User: A tyrosine on one of the target's strands stands out in this site, with the binder's third helix lying against it. The target is a histidine kinase from a Gammaproteobacteria bacterium, possibly just one domain, and the binder is a 63-residue miniprotein.

Target: MINDLLEMAEVESDNFEPEFELVEITQLLNETKEMMMPAALEKRLSFDADYSSANLFVQTDKTRLQHVLLNLLTNAIKFTEKGKIEIGYKAVYYQRKLGIEIFVSDTGIGMSEEFKRKIFQEFAHEDGFSEINPTSTGLGMVIVKRIVEKLGGEITFESSKGRGSEFFIRLPLRVNKL

Starting binder: MNASEIIYQFLDEFLDKKGDNFTEEEAIKALKEFIKENGIDDEELKKYLKEIKRLLKQYKEER

Advisor: That is the target's Tyr93. Every structure here, and every verdict on whether binding rises, falls or holds, is computed rather than measured. Each step tests a swap in the binder against the incumbent, the best design so far.

User: Glu13, in the first helix, has no lasting contact with the target. So if I introduce Glu13Gln, does binding go down?

Advisor: No, it is predicted to hold steady. Glutamine makes no lasting contact either, so the charge probably matters little here. The starting design remains the incumbent.

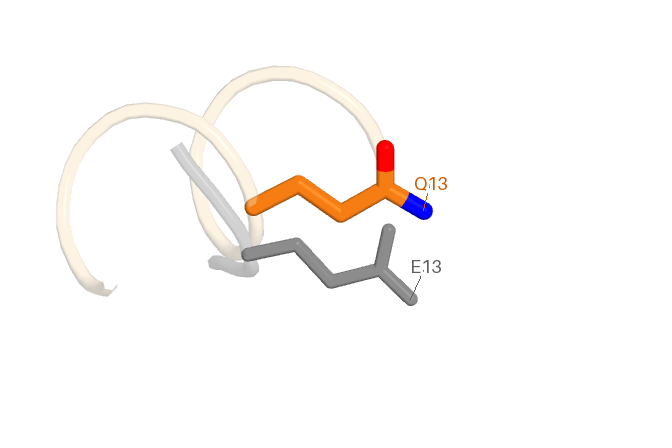
Glu13Gln, with the old side chain gray and the new one orange; target residues, blue in close-ups, are too distant to appear. In every panel, a dashed line is a polar contact in that particular model; the text follows the consensus of the predictions, so the two can differ.

User: Gln9 also lacks a steady partner. After Gln9Leu, is binding going down?

Advisor: No, it stays about level in the model. Leucine finds no dependable contact for its hydrophobic side chain, and the swap is not kept.

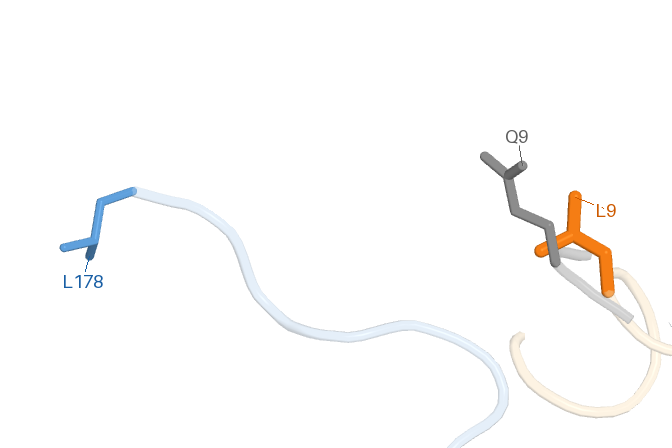
Gln9Leu with the target's Leu178.

User: Gln58, in the third helix, rests against the target's Tyr93 and hydrogen-bonds to its backbone. Predict the consequence of Gln58Val.

Advisor: Weaker engagement is expected, and the model cannot place the binder reliably. Valine has no side-chain amide, so losing that bond is a likely cause. Gln58 stays.

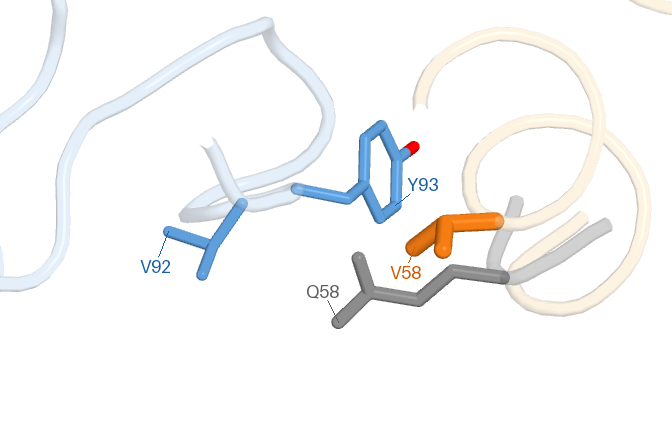
Gln58Val with the target's Val92 and Tyr93.

User: Tell me if Gln58Ile, replacing that same Tyr93 partner, compromises binding.

Advisor: Yes, predicted binding is compromised, again with an uncertain pose. The extra carbon offers no rescue. Both replacements lack a polar tip and branch near the backbone, which helices tend to dislike, so either feature could be responsible.

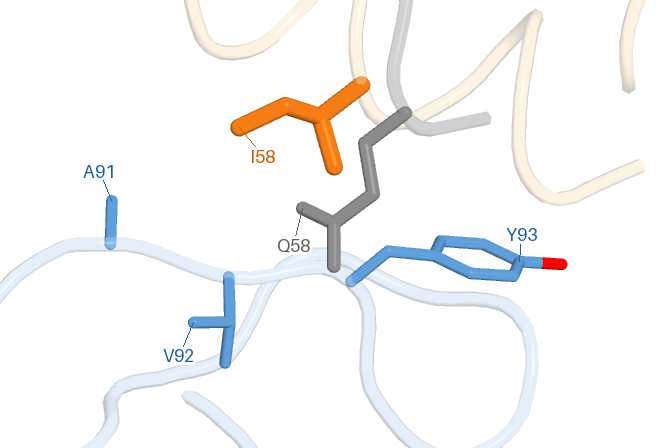
Gln58Ile with the target's Ala91, Val92 and Tyr93.

User: Glu51 hydrogen-bonds to the target's Ser52 and the backbone of Ala91, and also leans on Ala91. If I introduce Glu51Lys, does binding go down?

Advisor: Yes, it is predicted to drop, and no trustworthy pose emerges. Lysine cannot accept hydrogen bonds as a carboxylate does, and its charge may be unwelcome near the target's Lys90.

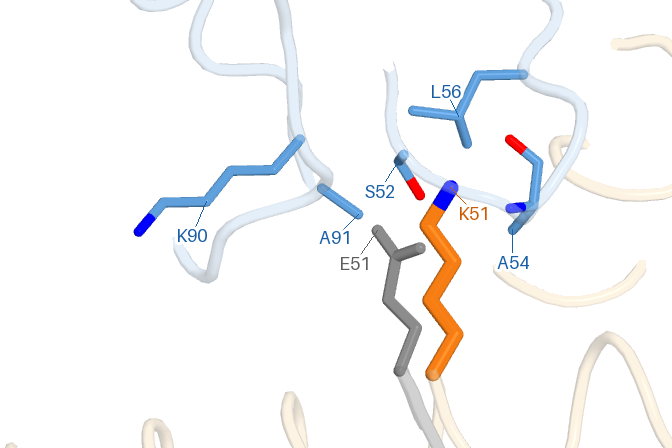
Glu51Lys laid onto the earlier pose, with the target's Ser52, Lys90 and Ala91.

User: And after Glu51Arg, at the same Ser52 and Ala91 contacts, is binding going down?

Advisor: Yes, it goes down in the model, with the placement unresolved. Arginine is another long, positive hydrogen-bond donor and plausibly shares lysine's problem.

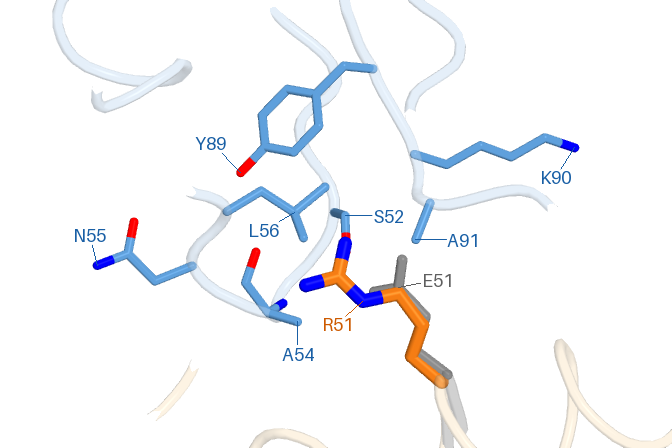
Glu51Arg laid onto the earlier pose, with the target's Ser52, Lys90 and Ala91.

User: Predict the consequence of Glu51Met, an uncharged side chain for that spot between Ser52 and Ala91.

Advisor: Probably weaker engagement, with no dependable pose. Positive charge therefore cannot be the whole explanation. All these replacements remove the carboxylate, which seems to matter, so Glu51 stays.

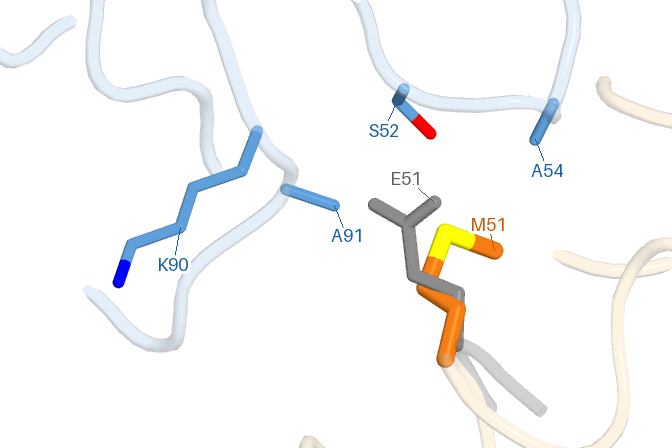
Glu51Met with the target's Ser52, Ala54, Lys90 and Ala91.

User: Asn2, in the binder's opening loop, touches the target's Phe57. Tell me if Asn2Leu compromises binding.

Advisor: No, predicted binding is intact but no better. Leucine touches Phe57 too, perhaps too peripherally for its hydrophobicity to count. The incumbent stands.

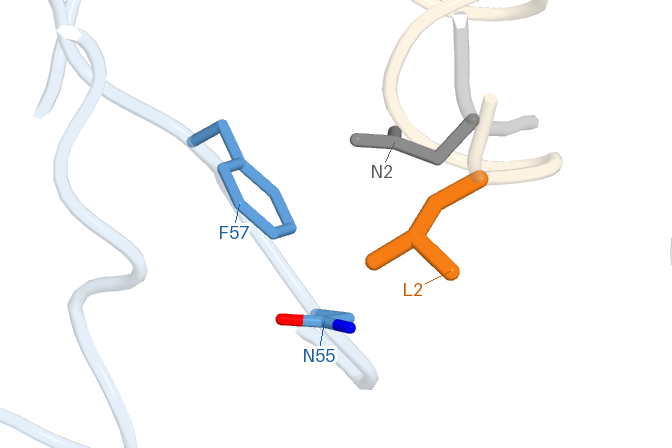
Asn2Leu with the target's Asn55 and Phe57.

User: Leu55, in the third helix, nestles against the target's Ala91, Val92 and Leu98. If I introduce Leu55Phe, does binding go down?

Advisor: Yes, the prediction is a drop, with the binder's position in doubt. The patch is nonpolar, but a rigid, larger ring may not fit where leucine does. Leu55 stays.

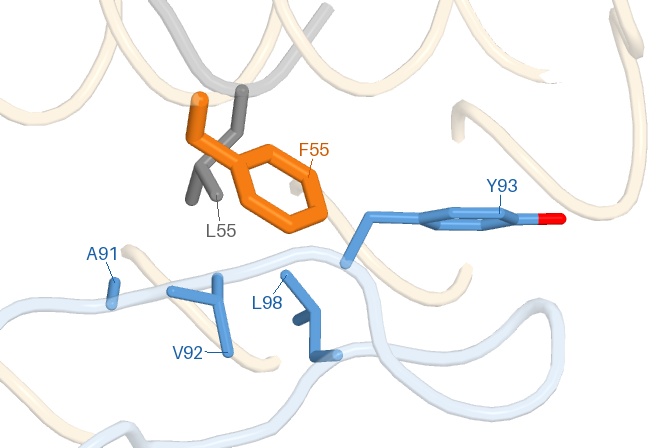
Leu55Phe with the target's Ala91, Val92, Tyr93 and Leu98.

User: Back to Glu51 and its bonds to the target's Ser52 and Ala91. After Glu51Asp, is binding going down?

Advisor: No, it is predicted to go up instead, making this the new incumbent. Aspartate keeps the Ser52 bond, though the Ala91 contacts drop out in this model. Elsewhere, the binder's Asp12 gains a salt bridge with the target's Arg174, and its Arg54 settles against the target's Lys90. A shorter side chain that retains the carboxylate may let the binder seat better.

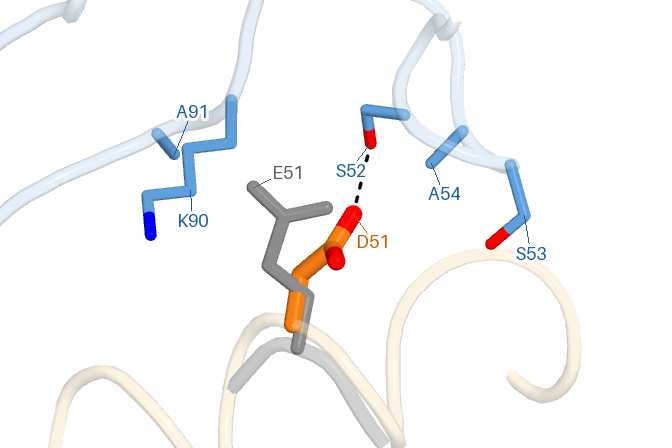
Glu51Asp with the target's Ser52, Ser53, Lys90 and Ala91.

User: Phe10, in the first helix, makes no consistent target contact. Predict the consequence of Phe10Tyr.

Advisor: Probably no change in engagement. The added hydroxyl finds no steady partner on the target, and the swap is left behind.

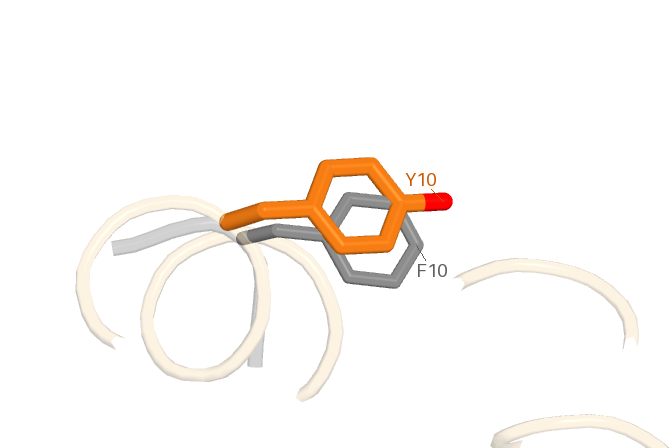
Phe10Tyr, with no target residue near enough to draw.

User: Tell me if Leu55Glu, on the target's Ala91, Val92 and Leu98 patch, compromises binding.

Advisor: Yes, predicted binding is severely compromised, and the pose becomes unreliable. Burying a charge against nonpolar side chains is probably costly. Together with the phenylalanine result, this suggests the position needs both hydrophobicity and the right shape.

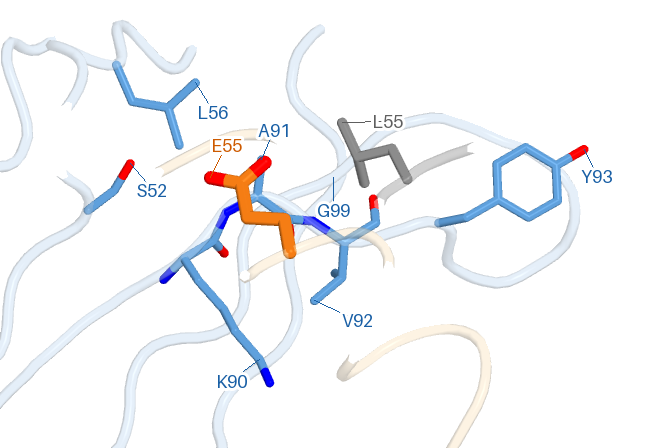
Leu55Glu laid onto the earlier pose, with the target's Ala91, Val92 and Tyr93.

User: Tyr8, in the first helix, lies against the target's Leu56, Ala91 and Leu173. If I introduce Tyr8Phe, does binding go down?

Advisor: No, it goes up in the model, and the swap joins Asp51 in the incumbent. Phenylalanine keeps those contacts and adds the target's Leu98. The binder's Ser4, Lys47 and Tyr48 also gain hydrogen bonds to the target's backbone at Phe57, Ala54 and Asn55, respectively. Shedding the hydroxyl likely lets the ring sit more comfortably in this oily pocket.

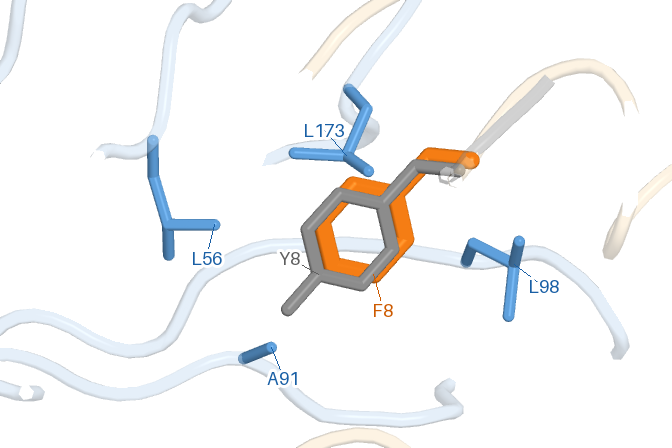
Tyr8Phe with the target's Leu56, Ala91, Leu98 and Leu173.

User: Glu5 now touches the target's Leu22. After Glu5Met, is binding going down?

Advisor: Yes, it is predicted to go down. Methionine touches both Leu22 and Phe57, and the binder gains contacts with the target's Arg174 and Ser53. However, Ser4 loses its bond to the target's Phe57 backbone, and Lys47 loses its bonds to Ser53 and Ala54. Those losses may outweigh the added packing, and Glu5 stays.

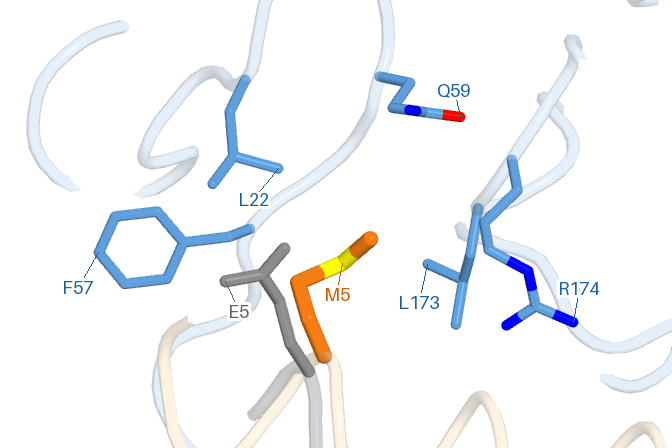
Glu5Met with the target's Leu22, Phe57 and Arg174.

User: Gln9 now just grazes the target's Arg174. Predict the consequence of Gln9Ala.

Advisor: Probably stronger engagement, so this becomes the incumbent. Ala9 meets the target's Leu178, as does the binder's Phe34. Ser4 gains packing against the target's Leu56 while losing a bond to the Asn55 backbone, and Asp12 reaches the target's Val175. A small side chain may let the target's tail approach. That would fit the bulkier leucine bringing no gain, although it was tried in an earlier design.

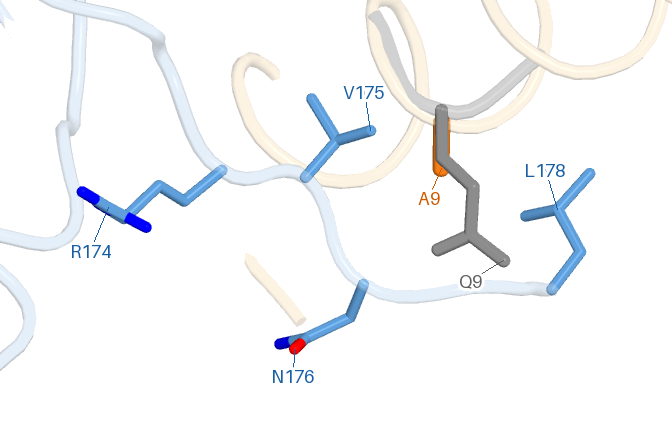
Gln9Ala with the target's Arg174, Val175 and Leu178.

User: With Ala9 in place, Glu5 still touches the target's Leu22. Tell me if Glu5Met compromises binding now.

Advisor: Yes, and the predicted loss is large. Methionine keeps Leu22, and new contacts form with the target's Leu98, Tyr93 and Ser53. But the binder's Ser4 loses its packing on Leu56 and Phe57, along with its bond to the Phe57 backbone. That bond disappears in both methionine variants, suggesting that the swap unsettles the start of the helix. The incumbent stands.

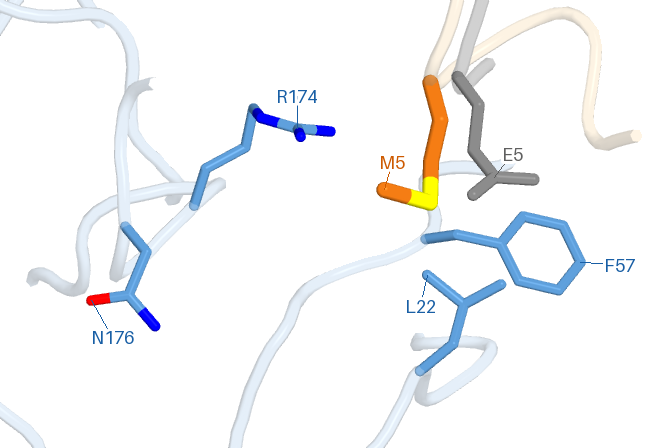
Glu5Met with the target's Leu22, Phe57, Arg174 and Asn176.

User: Ser4 itself sits against the target's Leu56 and Phe57 and bonds to the Phe57 backbone. If I introduce Ser4Gln, does binding go down?

Advisor: Yes, the computed binding drops, so Ser4 stays. Glutamine preserves those contacts, and the binder gains others at the target's Tyr93 and Ser53. Yet Asn2, Glu5 and Phe8 part from the target's Phe57, Leu22 and Leu98, respectively. The longer side chain may nudge the first helix out of place.

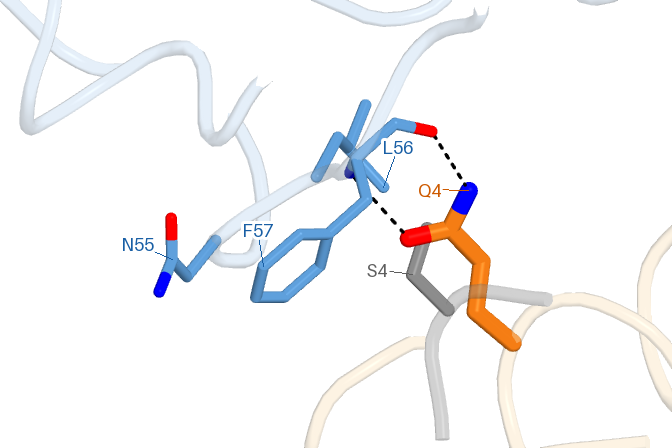
Ser4Gln with the target's Asn55, Leu56 and Phe57.

User: Lys47 uses its backbone to hydrogen-bond with the target's Ser53 and Ala54. After Lys47Ala, is binding going down?

Advisor: No, it is expected to stay level. Alanine keeps those bonds, which do not involve the lysine side chain. The incumbent is unchanged.

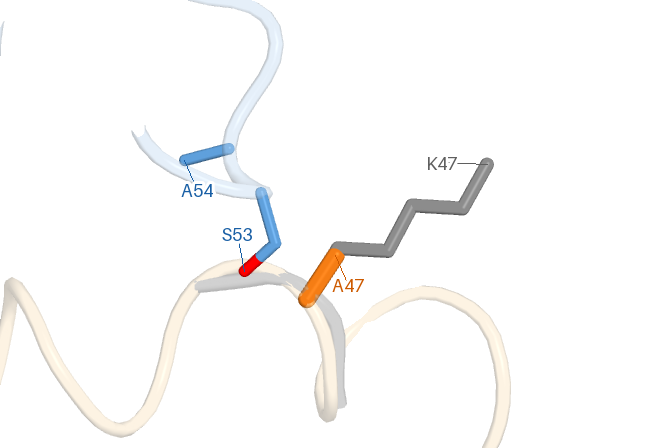
Lys47Ala with the target's Ser53 and Ala54.

User: Which design comes out best, and what does this target want?

Advisor: The best is Tyr8Phe/Gln9Ala/Glu51Asp, predicted to bind far better than the start, with a confidently modelled interface.

Final binder: MNASEIIFAFLDEFLDKKGDNFTEEEAIKALKEFIKENGIDDEELKKYLKDIKRLLKQYKEER

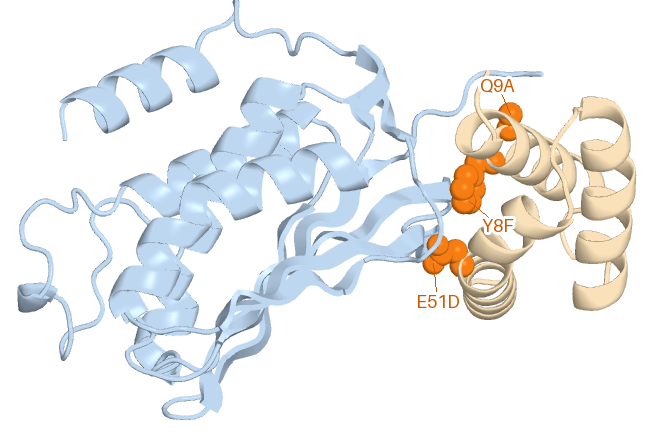
The final complex, with the target pale blue, the binder pale orange and the changed side chains as orange spheres.

The predictions favor a well-fitted nonpolar center. The binder's Phe8 sits among the target's Leu56, Ala91, Leu98 and Leu173, while its Leu55 covers Ala91, Val92, Tyr93 and Leu98. They disfavor a hydroxyl on the ring at position 8, and a ring or an acid at 55.

Around that center, they favor polar side chains that reach the target's backbone. Asp51 bonds to the target's Ser52 and, in the final model, again to the Ala91 backbone. Gln58 bonds to the backbone of Tyr93, which the binder's Tyr59 and Glu62 also lie against. Position 51 appears to want a short acid rather than a long basic or nonpolar chain, and 58 prefers glutamine to valine or isoleucine.

Along the first helix, the predictions favor small residues, Ser4 beside the target's Phe57 and Ala9 beside its Leu178, with glutamate rather than methionine at 5. The swaps tried at 2, 10, 13 and 47 make little predicted difference. Above all, they argue against adding local packing at the cost of the binder's existing backbone bonds and overall fit.